Researcher: The target is a MoaD/ThiS family protein from an unclassified Phenylobacterium: MTSDSVDLAEPPRARAGAIARVLFFGRLADLFGRSMSVIIPAEGCAVSDLRIRIAATVEGGAEALGQPGVRVAVDQLMACGDPWVSPGQDVAFLPAFSGG

The starting antibody Fv, numbered sequentially along each chain: VH: QVQLQQPGAELVKPGASVKLSCKASGYNKGWDMNHWVKQRPGHGLEWIGEIFPSFGIINYNEKIQKKATLTADKSSSTAFMQLSSLTSEDSAVYYCAREEVVSQNTVWGAGTTVTVSS VL: DILLTQSPAILSVSPGERVSFSCRASQSVRDNLHWYQQRTNGSPRLLIKYASTSASGIPSRFSGSGSGTDFTLSINSVESEDIANYYCQQDYTTPLTFGSGTKLEIK

Predicted starting complex, target first:
């Protein structure tokens, strides 16, 4: 602290959001591209918040990401529930595993 | 940071096959998406395909004649590309590259020079 | 397939000059466009990822800009070690494609 307790100011400009790199496979890649940069809060966000941001980028995105069998992985681990995504982590959305 | 080790050279006869290796060391985050790229002498770069063993994903360049079969051994952190039915047009340097998804960097091996000659 | 057109094929500049490399995509690749340097007898080296983000360890004289279909790599003060071929590459969709390259020469 500077002696100056008016370290206020505006809070240090929250880092202008961090970037999460999101990967898409299969038919999801046809709609969203193979990957995209998504701005997330510097403290991270839940995967559910990330889905909303992604869905807004493409017409039909919410329906595509919401289809049964679509799975998510964070740092290569298949996720259960609604995990937290921190800056520097990667997220992958995978379509339903096809048995053939 | 991951480092990729490739053998320097392979000499093969026309019609034969060769299996190229690409061993990763120095960093292990579990992401293991590997790419293979061909460069003929004096030419640009041509993507052959990719393999992502953690998700069972393999994609090949559908615009070129299929010569390659991609496999991987996760326990040894090694990706492989087998090239079959070789002709002189397959003489090239073959690079492997690994995407480190978390760091968003791509690391390249030094390449294997394949020479197809009778 | 997405065609990446690089121009010119050869750039000849004096040491210390600013140089720009152009890459045009046949359709939008958003920011999924990357730049590589390849010196003679070397492997490709990532310079710029996602159009404008410097890769780790890359000198600050290298910068990238653009989005969609038109992209530029710039070197603000060329050094002799920058003699190389420069390639753009897209990973928006498969097959991944590279431009034909621009060779940088120093007069």
């Amino acid at each position: 602290m500077t002696s100056d307790s008016v370290d206020l100011a505006e809070p240090p400009r929250a880092r202008a959001g961090a970037i999460a790199r999101v990967l898409f496979f299969g038919r999801l890649a046809d709609l969203f591209g193979r990957s995209m940069s998504v701005i997330i809060p510097a403290e991270g966000c839940a995967v559910s918040d990330l889905r909303i941001r992604i869905a807004a980028t493409v017409e039909g995105g919410a329906e595509a990401l919401g289809q049964p069998g679509v799975r998510v992985a964070v740092d290569q681990l298949m996720a259960c529930g609604d995990p937290w995504v921190s800056p520097g982590q990667d997220v992958a959305f995978l379509p339903a595993f096809s048995g053939g | 940071q991951v480092q990729l080790q490739q053998p320097g050279a392979e000499l093969v006869k026309p019609g034969a096959s060769v299996k190229l290796s690409c061993k990763a060391s120095g960093y292990n985050k579990g992401w293991d998406m590997n790419h293979w790229v061909k460069q003929r002498p004096g030419h640009g770069l041509e993507w052959i395909g990719e393999i992502f063993p953690s998700f069972g994903i393999i994609n090949y360049n559908e615009k070129i004649q299929k010569k390659a079969t991609l496999t991987a051994d996760k326990s040894s952190s090694t990706a492989f590309m087998q090239l079959s039915s070789l002709t002189s047009e397959d003489s090239a340097v073959y690079y492997c590259a690994r995407e480190e998804v978390v760091s968003q960097n791509t690391v390249w091996g030094a390449g294997t020079t394949v020479t197809v000659s009778s | 397939d997405i065609l990446l057109t690089q121009s010119p094929a050869i750039l000849s500049v004096s040491p210390g000059e600013r140089v720009s490399f152009s890459c045009r995509a046949s359709q939008s690749v958003r920011d999924n466009l990357h730049w590589y340097q390849q010196r003679t007898n070397g492997s490709p080296r990532l310079l710029i990822k996602y159009a404008s983000t410097s890769a780790s360890g890359i000198p600050s004289r290298f910068s990238g800009s653009g989005s969609g279909t038109d992209f530029t790599l710039s070197i603000n003060s060329v050094e002799s070690e920058d003699i190389a071929n420069y390639y753009c590459q897209q990973d928006y969709t498969t097959p991944l494609t590279f431009g034909s390259g621009t060779k940088l020469e120093i007069k």

Modeller: All structures and binding effects here are computed predictions, not laboratory measurements.

Researcher: Tell me plainly whether H:V101I with L:T93K is predicted to help or harm binding.

Modeller: It helps, and this design becomes the incumbent. In CDR-H3, the longer isoleucine keeps valine's contact with target L23 and also reaches D90. In CDR-L3, threonine only grazed target R34, whereas lysine hydrogen-bonds to the D30 backbone. Either mutation could be responsible.

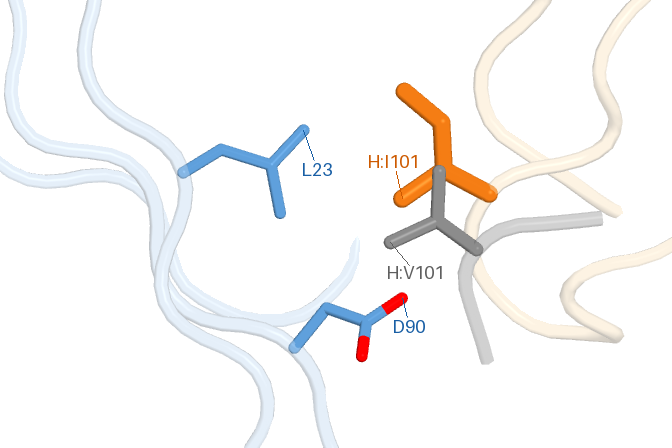
H:V101I beside target L23 and D90, with the old side chain gray, the new one orange and target residues blue. Dashes in these pictures mark polar contacts in a single prediction; the discussion ignores those that don't recur across predictions.

Researcher: Is the H:W31F, H:V102I variant a stronger predicted binder?

Modeller: No, it binds about as well, so the incumbent stays. Phenylalanine in CDR-H1 keeps tryptophan's packing against target L23, A73, D75, Q76 and A92, losing D90. Position H:102 bonds to D90 through its backbone, which either side chain allows.

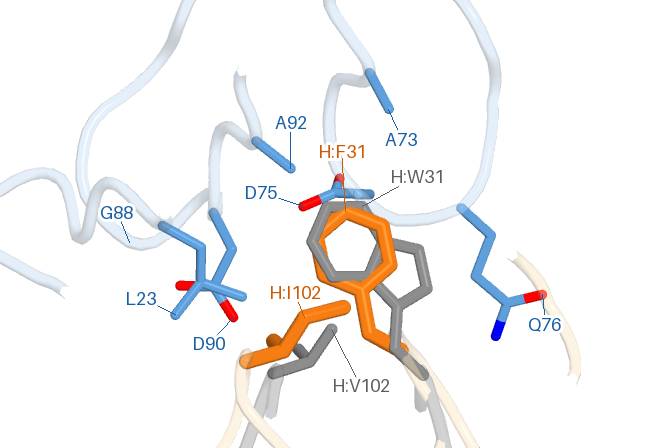
H:W31F and H:V102I near target L23, Q76, D90 and A92.

Researcher: Where does L:Y50F with L:L96F stand against the incumbent in predicted binding?

Modeller: Behind it. The phenylalanines preserve the packing on target R21 and R34, respectively. R34 gains a salt bridge to H:E99 but loses its hydrogen bond to the L:D91 backbone, so perhaps the bulkier L:F96 disturbs its seating.

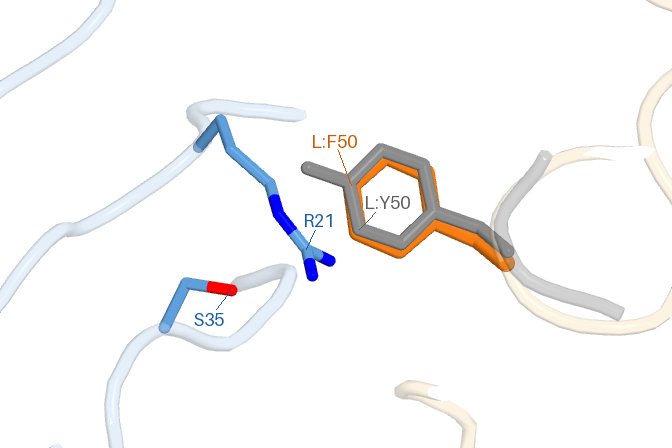
L:Y50F with target R21 and S35.

Researcher: What happens to binding with H:E50I and L:Y50S?

Modeller: It likely falls sharply, and no reliable pose emerges. Isoleucine cannot reproduce the salt bridge from H:E50 in CDR-H2 to target R34, and serine lacks the ring that lay against R21. Either loss could matter.

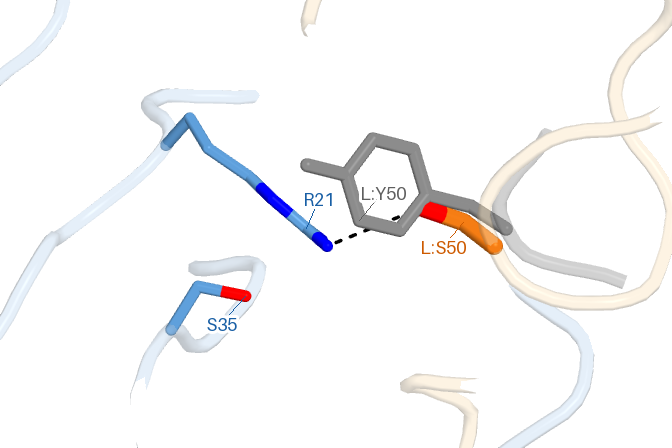
L:Y50S with target R21 and S35.

Researcher: Does L:L96D alone help or harm predicted binding?

Modeller: It harms. Leucine's packing on target R34 gives way to a salt bridge, but backbone hydrogen bonds from L:D91 to R34 and H:K29 to Q76 disappear. With H:E50 already pairing with that arginine, another acid may not repay the cost of shedding its water.

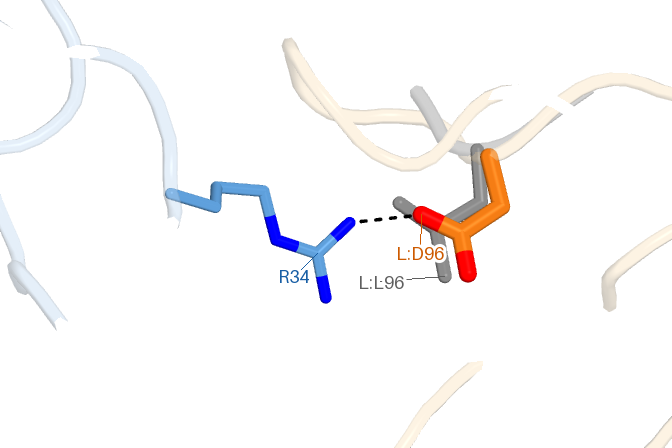
L:L96D beside target R34.

Researcher: Is the H:F55W, L:D31S variant expected to bind more strongly?

Modeller: No, far more weakly, with no dependable pose. H:F55 rested on target A73, M78 and L94, where tryptophan may be too large. L:D31 in CDR-L1 made a salt bridge to R21 and a hydrogen bond to S37, and serine removes its charge. The two effects cannot be separated.

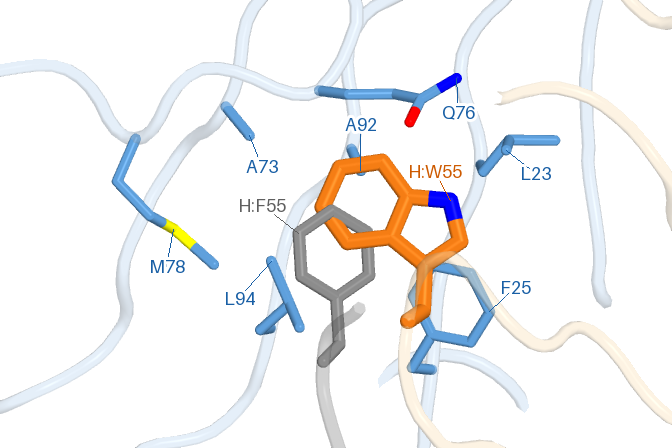
H:F55W among target F25, A73, M78 and L94.

Researcher: Where do the predictions place L:D91I relative to the incumbent?

Modeller: Ahead, so it takes over. Both residues bond to target R34 through their backbone, suggesting the acid is dispensable and a nonpolar neighbour suits this site better. Elsewhere, H:W31 gains contact with M78 and H:I101 moves from L23 to F25, while L:N32 loses a hydrogen bond to S35.

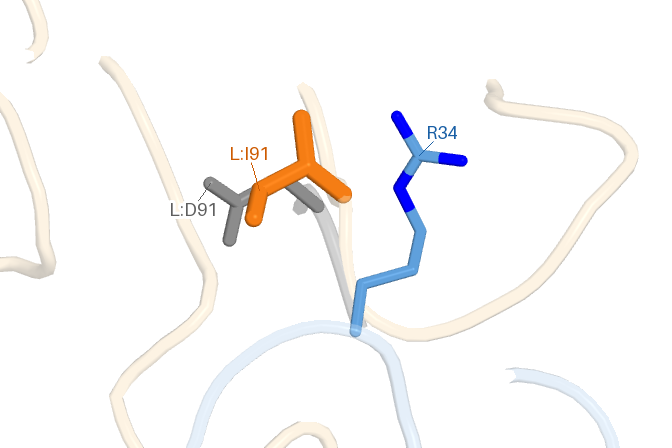
L:D91I beside target R34.

Researcher: What happens to binding with H:F52L and L:Y92L?

Modeller: It likely drops steeply. H:L52 still lies against target F25, and L:L92 keeps tyrosine's G33 packing and backbone bond to R34. Some other contacts go, including H:Q104's hydrogen bond to D90. Losing the aromatic pairing with F25 may matter, but the contacts hardly explain so large a fall.

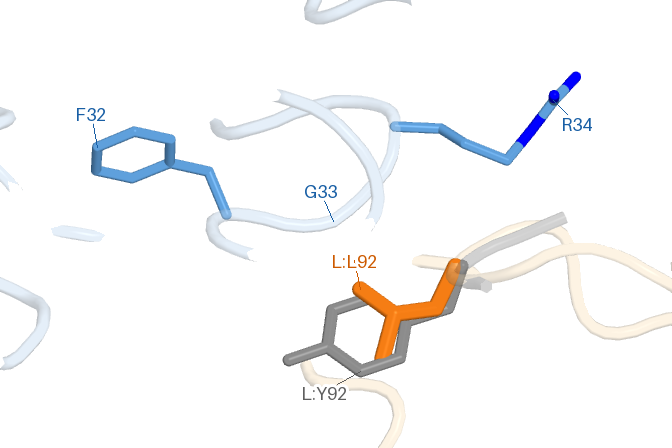
L:Y92L with target F32, G33 and R34.

Researcher: Plainly, do H:K29Q and L:K93N help or harm in the model?

Modeller: They harm binding greatly. Neither residue at H:29 holds a steady contact. L:K93 bonded to the target's D30 backbone and lay against G33, whereas the shorter asparagine merely brushes that stretch. Lost reach is a plausible cause, though the design also removes two positive charges.

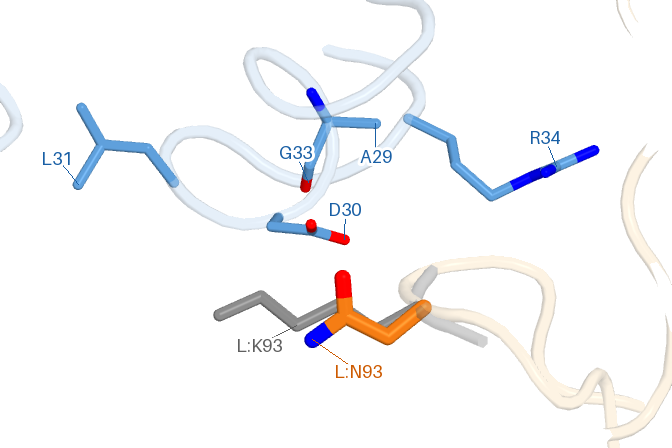
L:K93N near target A29, D30, G33 and R34.

Researcher: Is the H:W31E variant a stronger binder by prediction?

Modeller: No, a much weaker one. Tryptophan covered target A73, Q76, M78, A92 and L94, while glutamate only skims Q76. This mostly nonpolar patch appears to want a broad ring and to offer a carboxylate little.

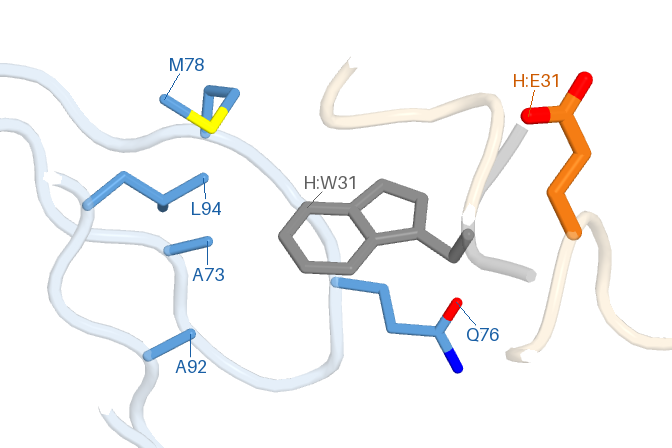
H:W31E facing target A73, Q76, M78, A92 and L94.

Researcher: Where does H:M33I with L:Y92H stand in predicted binding?

Modeller: Ahead of the incumbent, which it replaces. Isoleucine has less contact with target F25 than methionine did. Histidine keeps the backbone bond to R34 but gives up packing on G33, and H:I101 returns from F25 to L23. These contacts don't explain the gain, and neither mutation can be credited alone.

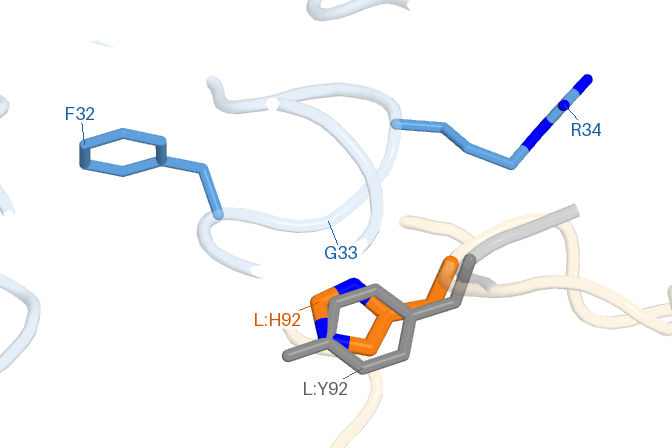
L:Y92H with target F32, G33 and R34.

Researcher: What happens to binding with H:V102T and L:Y50S?

Modeller: It likely goes down. Valine only grazed target Q76, and threonine now hydrogen-bonds to D90. However, serine loses tyrosine's contact with R21, the pose shifts, and the salt bridge from L:D31 to R21 breaks. The ring may help hold that arginine in place.

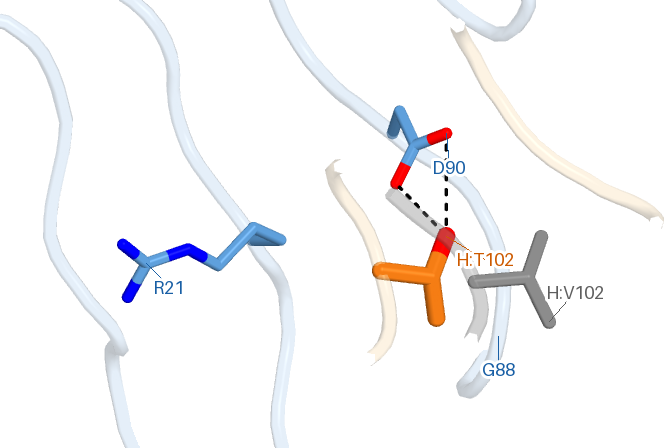
H:V102T near target R21, G88 and D90, with the old binder laid onto the new pose.

Researcher: Are H:V102R and L:L96V predicted to help or harm binding?

Modeller: They harm it. Arginine reaches much further than valine, forming salt bridges with target D75 and D90 and a hydrogen bond to the G88 backbone. Yet the shorter L:V96 loses leucine's hold on R34, and L:K93 comes off G33. Those losses may outweigh the new charge pairs.

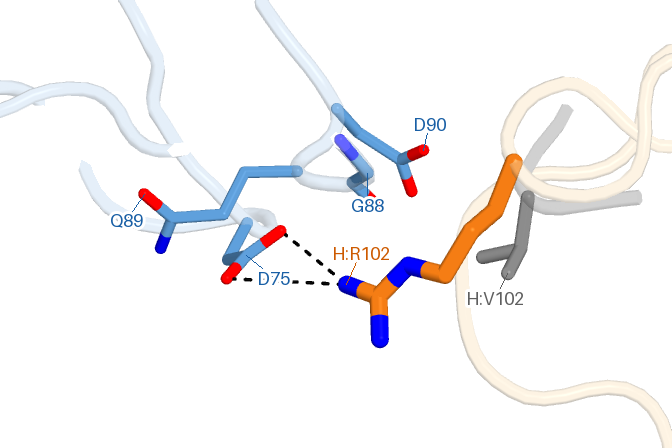
H:V102R near target D75, G88 and D90, with the old binder laid onto the new pose.

Researcher: Is the H:E50Q, H:I101H variant a stronger modelled binder?

Modeller: No, it is far weaker, and its pose is uncertain. Glutamine resembles glutamate in shape but lacks the charge that paired with target R34. Histidine puts a polar ring where isoleucine touched L23 and Q76. Either could undermine the fit.

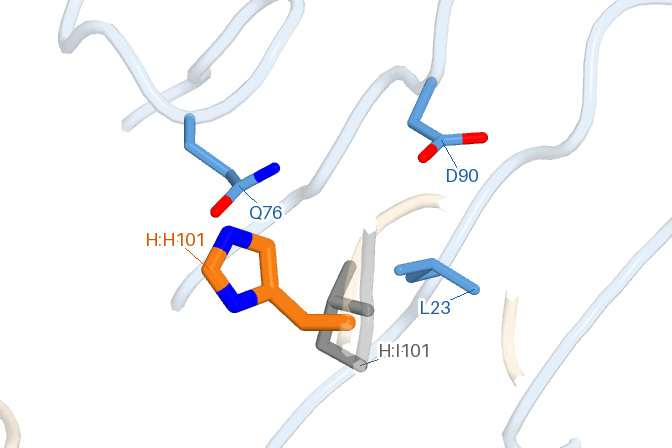
H:I101H near target L23, Q76 and D90, with the variant laid onto the earlier pose.

Researcher: Where does H:H35W with L:H92E stand in predicted binding?

Modeller: Far behind the incumbent. Tryptophan, like histidine, only grazes target R34, and glutamate keeps the backbone bond to it. But the pose shifts, breaking L:D31's salt bridge to R21 and L:I91's bond to R34. Added bulk or charge near R34 may be responsible.

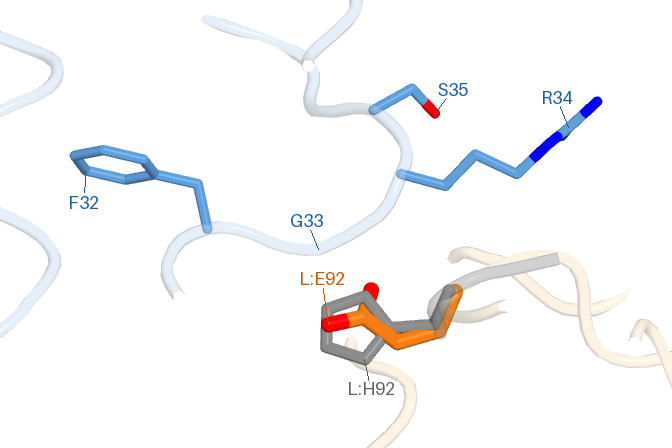
L:H92E with target F32, G33, R34 and S35.

Researcher: Which design is best overall?

Modeller: The one carrying H:M33I, H:V101I, L:D91I, L:Y92H and L:T93K. It has a confidently modelled interface and far better predicted binding than the start. Its sequence is: VH: QVQLQQPGAELVKPGASVKLSCKASGYNKGWDINHWVKQRPGHGLEWIGEIFPSFGIINYNEKIQKKATLTADKSSSTAFMQLSSLTSEDSAVYYCAREEIVSQNTVWGAGTTVTVSS VL: DILLTQSPAILSVSPGERVSFSCRASQSVRDNLHWYQQRTNGSPRLLIKYASTSASGIPSRFSGSGSGTDFTLSINSVESEDIANYYCQQIHKTPLTFGSGTKLEIK

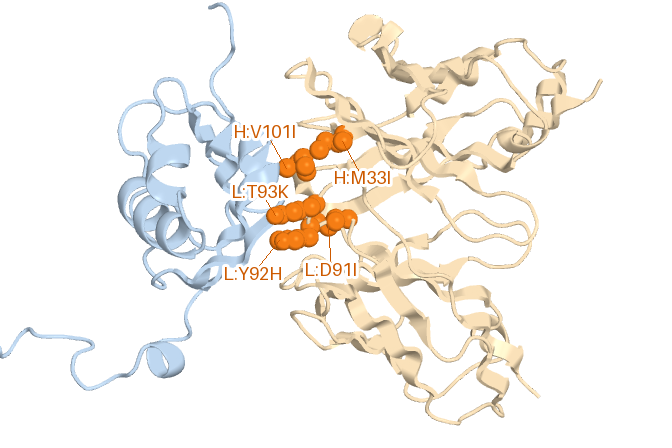
The final complex, with the target pale blue, the binder pale orange and side chains that differ from the start as orange spheres.

Researcher: What does this target want from a binder?

Modeller: Around target R34, the predictions favor an acid at H:50, leucine at L:96, nonpolar isoleucine at L:91, and backbone bonds from L:91 and L:92. Nearby, lysine at L:93 reaches the D30 backbone, while L:R30 and L:N32 bond to S35. Target R21 suits an acid at L:31 and a ring at L:50.

On the nonpolar surface formed by target L23, F25, A73, M78 and L94, they favor aromatics at H:31, H:52 and H:55, with isoleucines at H:57 and H:101.

They disfavor acids at H:31, L:91 and L:96, the clearest lessons because each rests on a single mutation. Paired mutations also caution against removing the charges that meet R34 and R21, shortening L:93 or L:96, or enlarging H:35 or H:55. An extra salt bridge does not guarantee stronger predicted binding.